# A helical minibinder against a hemerythrin-like protein

The surface covered by the binder is a helical face of a hemerythrin-like domain-containing protein from the Parcubacteria group, where nonpolar side chains lie among arginines and carboxylates. All structures and outcomes described here are computed, and none has been tested experimentally.

Target sequence: MVTDFIKTLEREHNVIRDIFDAIDTTNNLENRKNLIQKLQEVLVPHLEREDTKLYPTLIKSSDEEVRRMANLFHLTMKSYAENFALVINRILAINGEDVPSDIALDYNRIRDRIKDRMAIEEVTIFPAYEKAI

Starting binder, 63 residues: NKSALFAILFYVFVQLERLLDALYEKEEEDDEDDEEEGEELEREVENYQHLVRRLIEILRRLQ

Computed backbone of the complex, before any changes:
Amino acid sequence: MVTDFIKTLEREHNVIRDIFDAIDTTNNLENRKNLIQKLQEVLVPHLEREDTKLYPTLIKSSDEEVRRMANLFHLTMKSYAENFALVINRILAINGEDVPSDIALDYNRIRDRIKDRMAIEEVTIFPAYEKAI
Amino acid sequence: NKSALFAILFYVFVQLERLLDALYEKEEEDDEDDEEEGEELEREVENYQHLVRRLIEILRRLQ
Repeated sequence: MVTDFIKTLEREHNVIRDIFDAIDTTNNLENRKNLIQKLQEVLVPHLEREDTKLYPTLIKSSDEEVRRMANLFHLTMKSYAENFALVINRILAINGEDVPSDIALDYNRIRDRIKDRMAIEEVTIFPAYEKAI
Repeated sequence: NKSALFAILFYVFVQLERLLDALYEKEEEDDEDDEEEGEELEREVENYQHLVRRLIEILRRLQ
């Protein structure tokens, strides 16, 4: 049985993916900026929940592989958040109609890293949390 | 078995993170000789990304 905590994290992952998809399909910069702001409103509290409850629980797991993965994700979370913040601030500062290609490349890379991290959490970390409690 | 796949996914993901860091450092350097190394790093990153995603898919099926 999946706990309410993991159900919440999974719902947030789905919302985050949906927002990324919406950003990917809009050509209007103003709408893209609005979607990015919505993304921050979901992503920041989501990362805080993982940092304060999910990963502190799992770094004490009896399973060595779970501890290793959780420790890596816990230690790198700040780097992901900082990279994301830098990229979106560059987008929010654009005064023209188009996103320059270098900024678009940086955005695509952090988007994919976040998506891959979420998918790994769903198949490894979240099931491990359910077993640990 | 799931334990072996989890260990492999962890290893591959660690390697991918290291390659991405190396790629970003090369792109910040203003050195023309790095263009070929950058292309090789990009190819390696892409290969590892595909492998990570395939391992995720396998693990999803084993749930």

The binder's first helix places Phe6, Leu9, Phe10 and Phe13 against a mostly nonpolar patch that includes the target's Met69, Leu72, Phe73, Ile120 and Thr124, then runs on toward Tyr80, Arg113 and Arg109. Its second helix covers the target from Asp116 to Val123. Each candidate is compared with the parent sequence, the best design up to that point. Mutations always refer to the binder.

## Along the first helix

The first candidate, Glu17Lys with Tyr24Phe and Glu27Leu, ranks far worse and yields no reliable pose. In the parent, Glu17 hydrogen-bonds to the target's Tyr80 and pairs with Arg113, while Tyr24 and Glu27 meet Arg109. Lysine would set a positive charge beside Arg113, a plausible cause among the three changes.

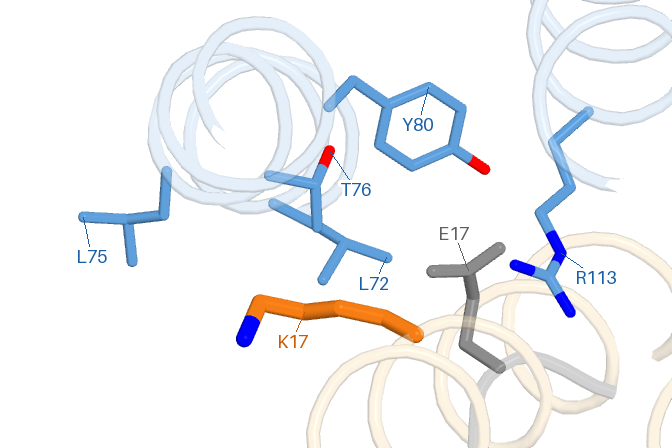
Glu17Lys near the target's Tyr80 and Arg113, with the old side chain gray, the new one orange and target residues blue. Only one of the repeated predictions is pictured each time, with dashes for its possible hydrogen bonds; the text follows the consensus of the predictions, so the two can differ.

Phe10Asp with Leu23Gln weakens the modelled interaction. Phe10 lies across the target's Arg68, Met69 and Leu72. Aspartate forms a salt bridge with Arg68 but gives up Leu72 and brings its charge close to Glu65, which may outweigh both that bridge and Gln23's closer contact with Arg109.

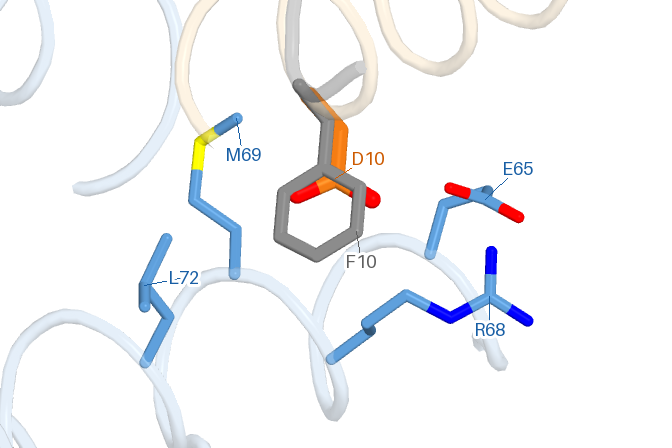
Phe10Asp beside the target's Glu65, Arg68, Met69 and Leu72.

Leu9Thr with Asp21Glu also ranks worse. Leucine rests on the target's Ile120, whereas the smaller, more polar threonine only grazes Ile120 and Thr124. Position 21 has little contact with the target either way, so lost nonpolar packing is the likelier explanation.

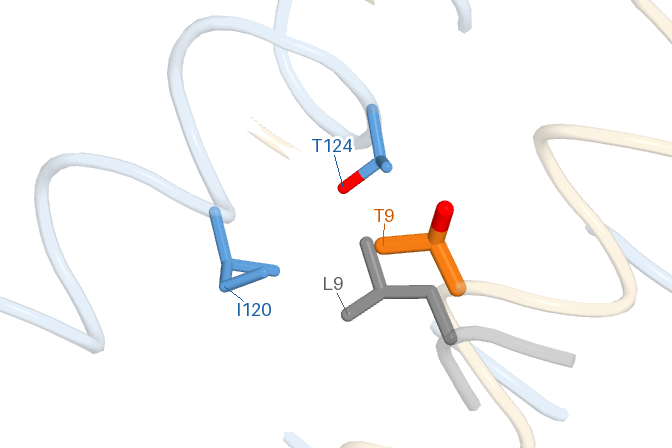
Leu9Thr with the target's Ile120 and Thr124.

Phe6His with Glu17Arg is predicted to be severely damaging, leaving no dependable model of the complex. The ring against the target's Thr124 becomes more polar, and the partner of Arg113 becomes another arginine, which could repel it.

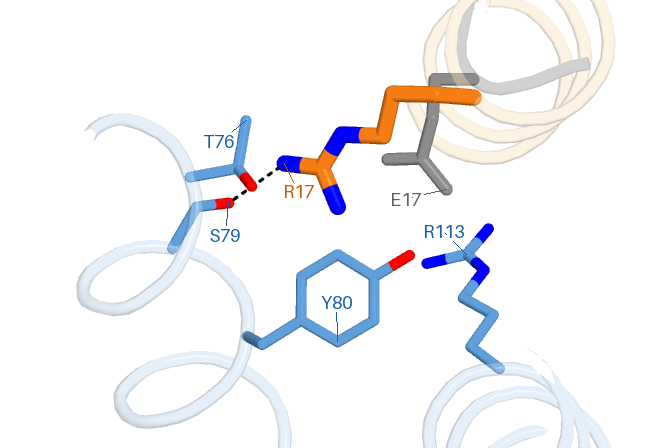
Glu17Arg near the target's Thr76, Tyr80 and Arg113.

With Phe6Leu and Glu17Ala, the candidate again ranks far worse and has no trustworthy pose. Alanine adds no charge, so the absence of Glu17's bonds to Tyr80 and Arg113 may be harmful enough, although the loss of the Phe6 ring could contribute.

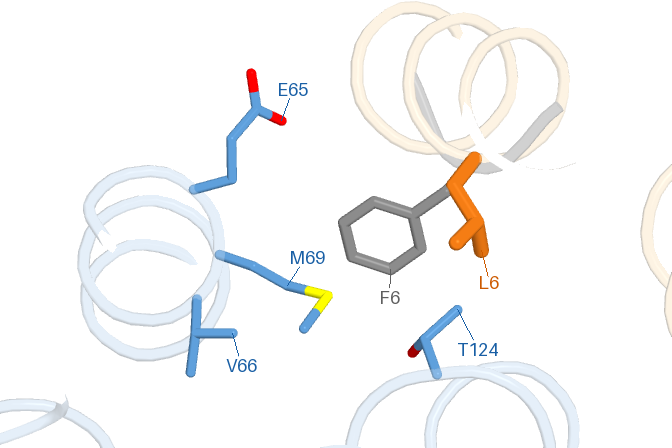
Phe6Leu among the target's Glu65, Val66, Met69 and Thr124.

The combination of Phe10Glu, Tyr24Phe and Arg43Glu is predicted to be tolerated, ranking about level with the parent, which is retained. Glu10 packs against the target's Arg68 and Met69 and forms a salt bridge with Arg68. Longer than aspartate, it seems able to do so without crowding Glu65. Phe24 leaves Arg109, the binder's Leu23 and Val14 settle against Arg109 and Leu72 respectively, and position 43 stays off the interface.

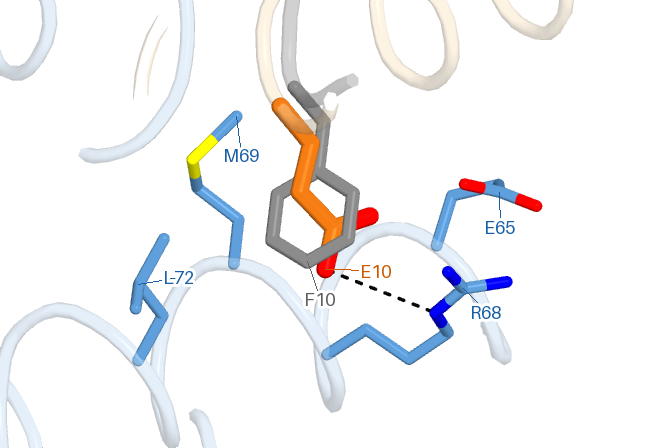
Phe10Glu beside the target's Glu65, Arg68, Met69 and Leu72.

## Contacts from both helices

Glu17Leu, Leu20Phe and Arg53Asn together are predicted to destabilize the complex greatly, and the binder's placement becomes uncertain. They remove the charges that pair with the target's Arg113 and Asp116 and enlarge the residue lying on Arg113. Any of these could be responsible.

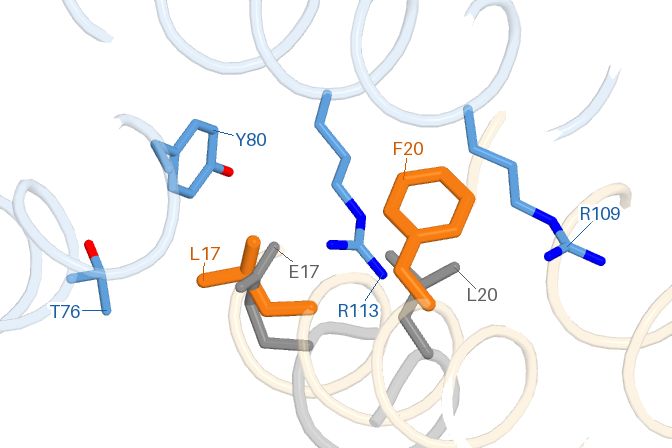
Glu17Leu and Leu20Phe near the target's Tyr80, Arg109 and Arg113.

The modelled interaction gets weaker with Phe13Met and Arg53His. The Phe13 ring spans the target's Leu72, Phe73 and Ile120, but methionine keeps only Ile120. His53 offers Asp116 a hydrogen bond in place of a salt bridge. The binder's Leu9 also shifts from Ile120 to Met69 and its Arg60 loses Glu122, suggesting a wider loosening.

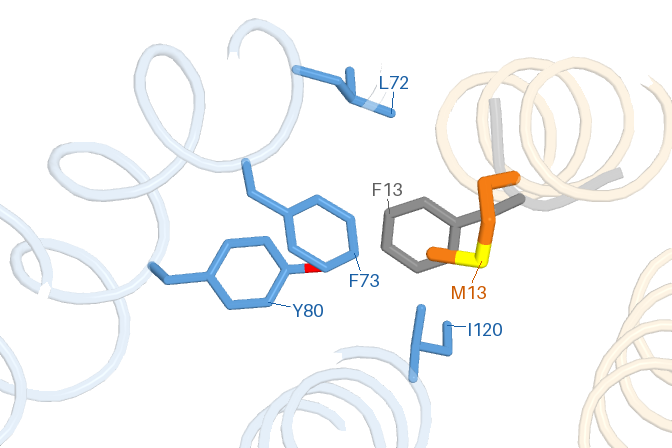
Phe13Met among the target's Leu72, Phe73 and Ile120.

Leu9Gln with Glu42Tyr ranks far worse, with no credible pose. Glu42 has no lasting target contact in this parent, so suspicion falls mainly on the polar amide introduced where leucine covered the target's Ile120.

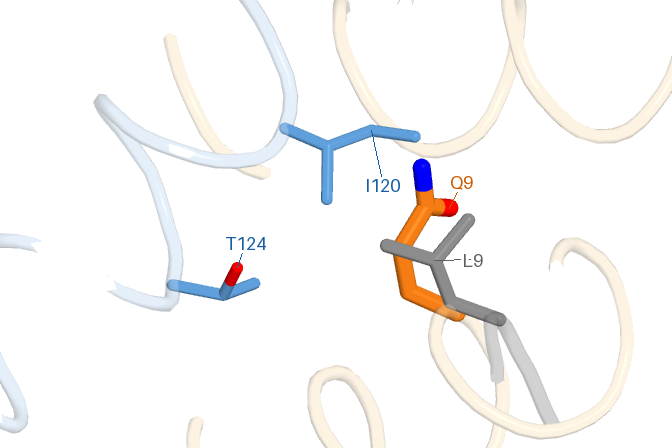
Leu9Gln with the target's Ile120 and Thr124.

Glu42Arg with Ile56Glu is predicted to be damaging. Ile56 fits against the target's Ala119, Ile120 and Val123, of which glutamate retains only Ile120, and the binder's Arg53 loses its bridge to Asp116. Since position 42 remains out of contact, a carboxylate on this nonpolar patch is the probable cause.

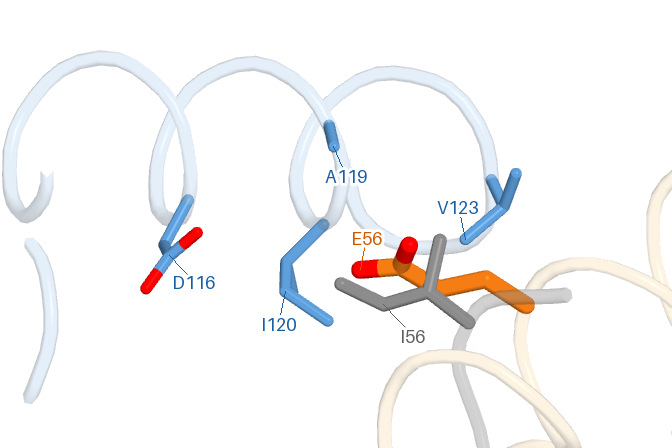
Ile56Glu near the target's Asp116, Ala119, Ile120 and Val123.

## The aromatic positions and their neighbours

Leu9Phe with Phe10Tyr ranks worse. Phe9 extends its reach from the target's Ile120 to Met69 and Thr124, and Tyr10 keeps the partners of Phe10. The contacts do not explain the decline, and touching more of the target is evidently no guarantee of improvement.

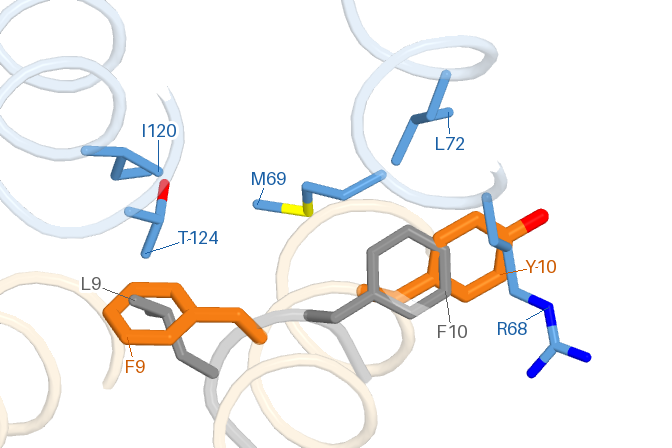
Leu9Phe and Phe10Tyr with the target's Arg68, Met69, Leu72, Ile120 and Thr124.

For Phe6Ser with Glu17Tyr, the predicted damage is large and no pose can be trusted. Serine leaves little to pack against the target's Thr124, and tyrosine, though able to hydrogen-bond, cannot balance the charge of Arg113.

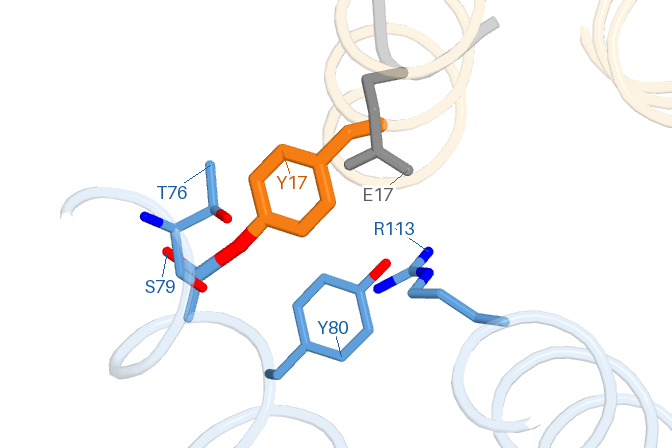
Glu17Tyr near the target's Thr76, Tyr80 and Arg113.

Leu20Glu, Tyr24Phe and Arg53Pro give a candidate that ranks far worse and lacks a well-defined pose. Proline removes the bridge to the target's Asp116 and probably distorts the second helix, while Glu20 replaces a nonpolar contact on Arg113. Phe24, already tolerated in another combination, is less suspect.

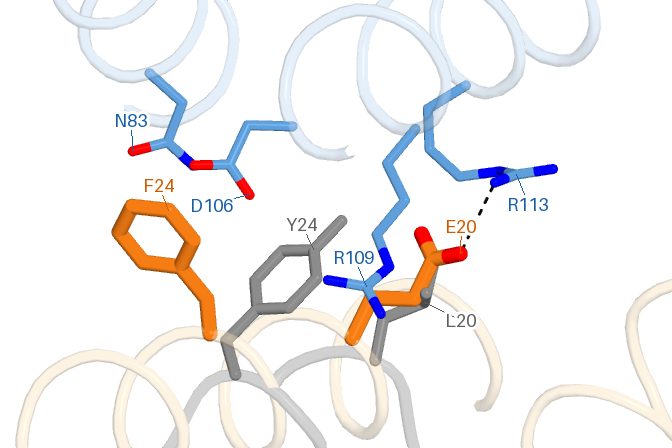
Leu20Glu and Tyr24Phe near the target's Asn83, Arg109 and Arg113.

Phe13Tyr with Tyr24Phe leaves the modelled interaction essentially unchanged, and the starting design remains the parent. Tyr13 preserves the ring contacts with the target's Leu72, Phe73 and Ile120 and adds a hydrogen bond to Tyr80, while Phe24 again lets go of Arg109. The gain and loss may cancel, or both may be minor.

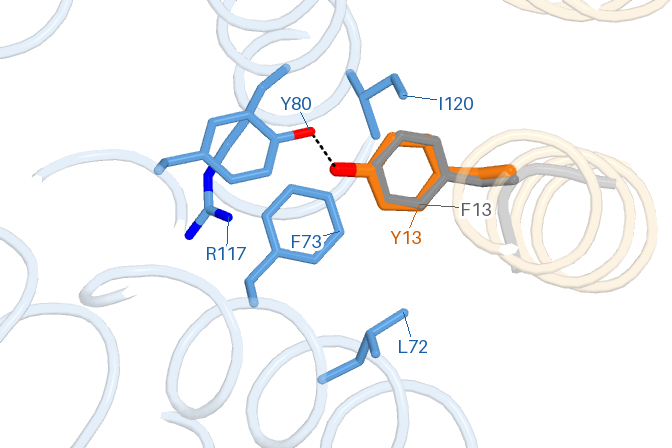
Phe13Tyr among the target's Leu72, Phe73, Tyr80 and Ile120.

Ser3Lys, Phe10Glu and Leu20Tyr together are predicted to be highly advantageous, and this candidate becomes the parent sequence. Lys3 lies against the target's oppositely charged Glu65, where serine had no stable contact. Glu10 again bridges to Arg68, with the binder's Val14 covering Leu72, and Tyr20 offers Arg113 a broad ring in place of leucine. Glu10 appeared earlier without a net gain, which hints at a role for Lys3 or Tyr20, but no mutation is isolated.

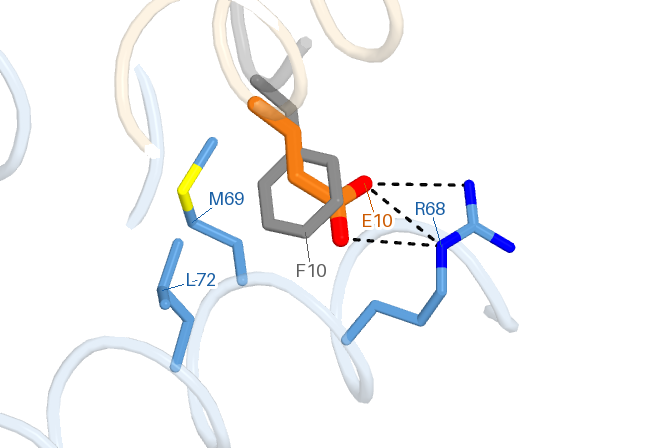
Phe10Glu with the target's Arg68, Met69 and Leu72.

## The interface rim and the Ile120 patch

Against the new parent, Lys3His with Glu42Thr and Gln49Tyr makes the modelled interaction much weaker. His3 still touches the target's Glu65, now with a hydrogen bond, and Tyr49 gains packing against Asp116. However, histidine is mostly uncharged, and Thr42 loses the salt bridge that Glu42 makes with Arg109 in this parent. Poorer charge complementarity is a reasonable inference.

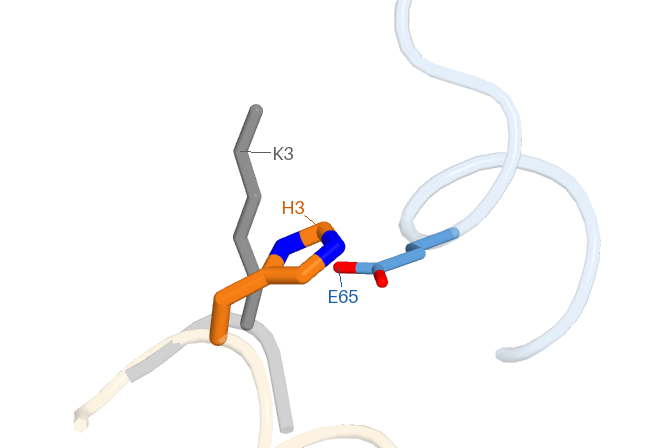
Lys3His beside the target's Glu65.

Phe6Tyr with Glu27Ala is predicted to be tolerated, without displacing the parent. Phe6 here contacts the target's Glu65, Val66, Met69 and Thr124, and tyrosine keeps only Thr124. Ala27 gives up a salt bridge with Arg109 but also removes a negative charge close to Asp106, so those effects may offset each other.

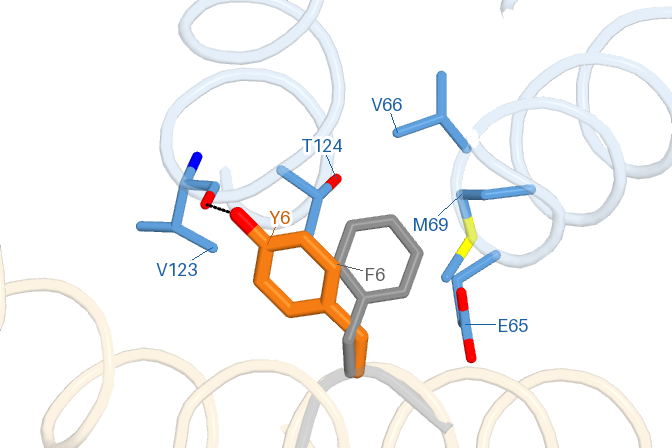
Phe6Tyr among the target's Glu65, Val66, Met69 and Thr124.

Leu23Ile with Tyr24Asp ranks about the same as the parent and is not carried forward. Both positions largely withdraw from the target's Arg109, but the binder's Tyr20 now packs against it, perhaps compensating.

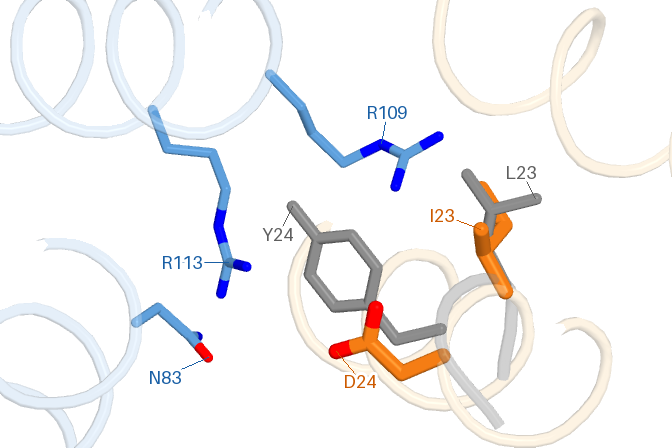
Leu23Ile and Tyr24Asp near the target's Asn83, Arg109 and Arg113.

Leu9Ile with Ile56Val is predicted to stabilize the complex, and both mutations are kept. Ile9 holds on to the target's Ile120 and adds Thr124, while the smaller Val56 still reaches Ala119, Ile120 and Val123. Both remain nonpolar and may simply fit more closely around Ile120, though their contributions cannot be separated.

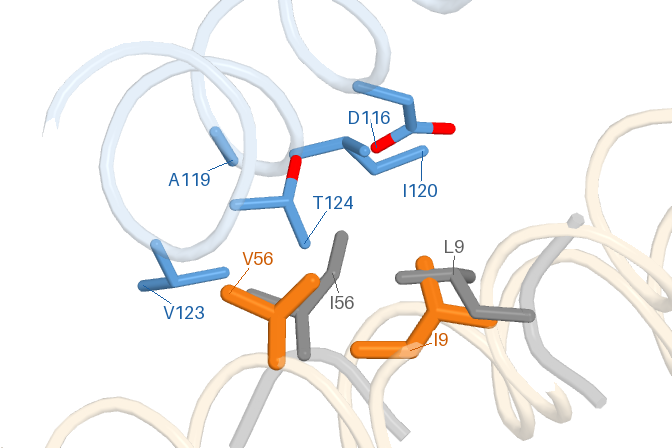
Leu9Ile and Ile56Val with the target's Ala119, Ile120, Val123 and Thr124.

## The interface as a whole

This last candidate is the best overall. It carries Ser3Lys, Leu9Ile, Phe10Glu, Leu20Tyr and Ile56Val, ranks far better than the starting design and has a confidently predicted interface.

Final binder: NKKALFAIIEYVFVQLERLYDALYEKEEEDDEDDEEEGEELEREVENYQHLVRRLVEILRRLQ

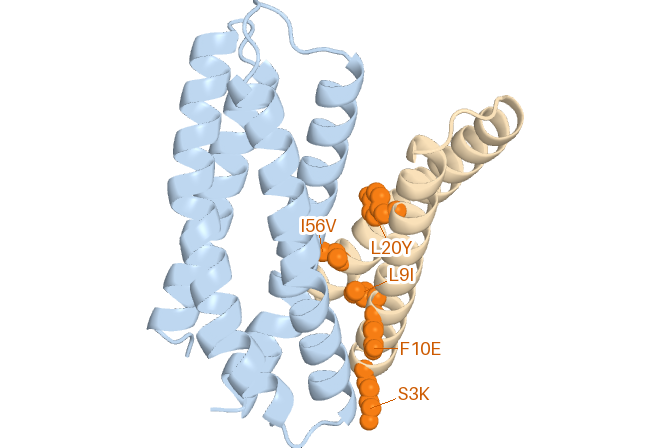
The final complex, with the target pale blue, the binder pale orange and side chains that differ from the start shown as orange spheres.

The predictions favor a nonpolar centre, with an aromatic ring at binder position 13 over the target's Leu72, Phe73 and Ile120, another at position 6 against Thr124, and moderately sized aliphatic residues at 9 and 56 around Ile120. Around this centre they favor complementary charges. Binder Glu17, facing Tyr80 and Arg113, has the most consistent support: every candidate that replaces it loses a reliable pose, although it is never mutated alone. The best design also pairs Lys3 with the target's Glu65, Glu10 with Arg68, Glu42 with Arg109, Arg53 with Asp116 and Arg60 with Glu122, and lays Tyr20 on Arg113. Positions 23, 24 and 27 appear more permissive.

With the caution that all mutations were made in combination, the predictions argue against polar or charged residues at 9 and 56, added bulk at 9 and 10 together, aspartate at 10, loss of the ring at 13, and removal of the charges at 17 and 53.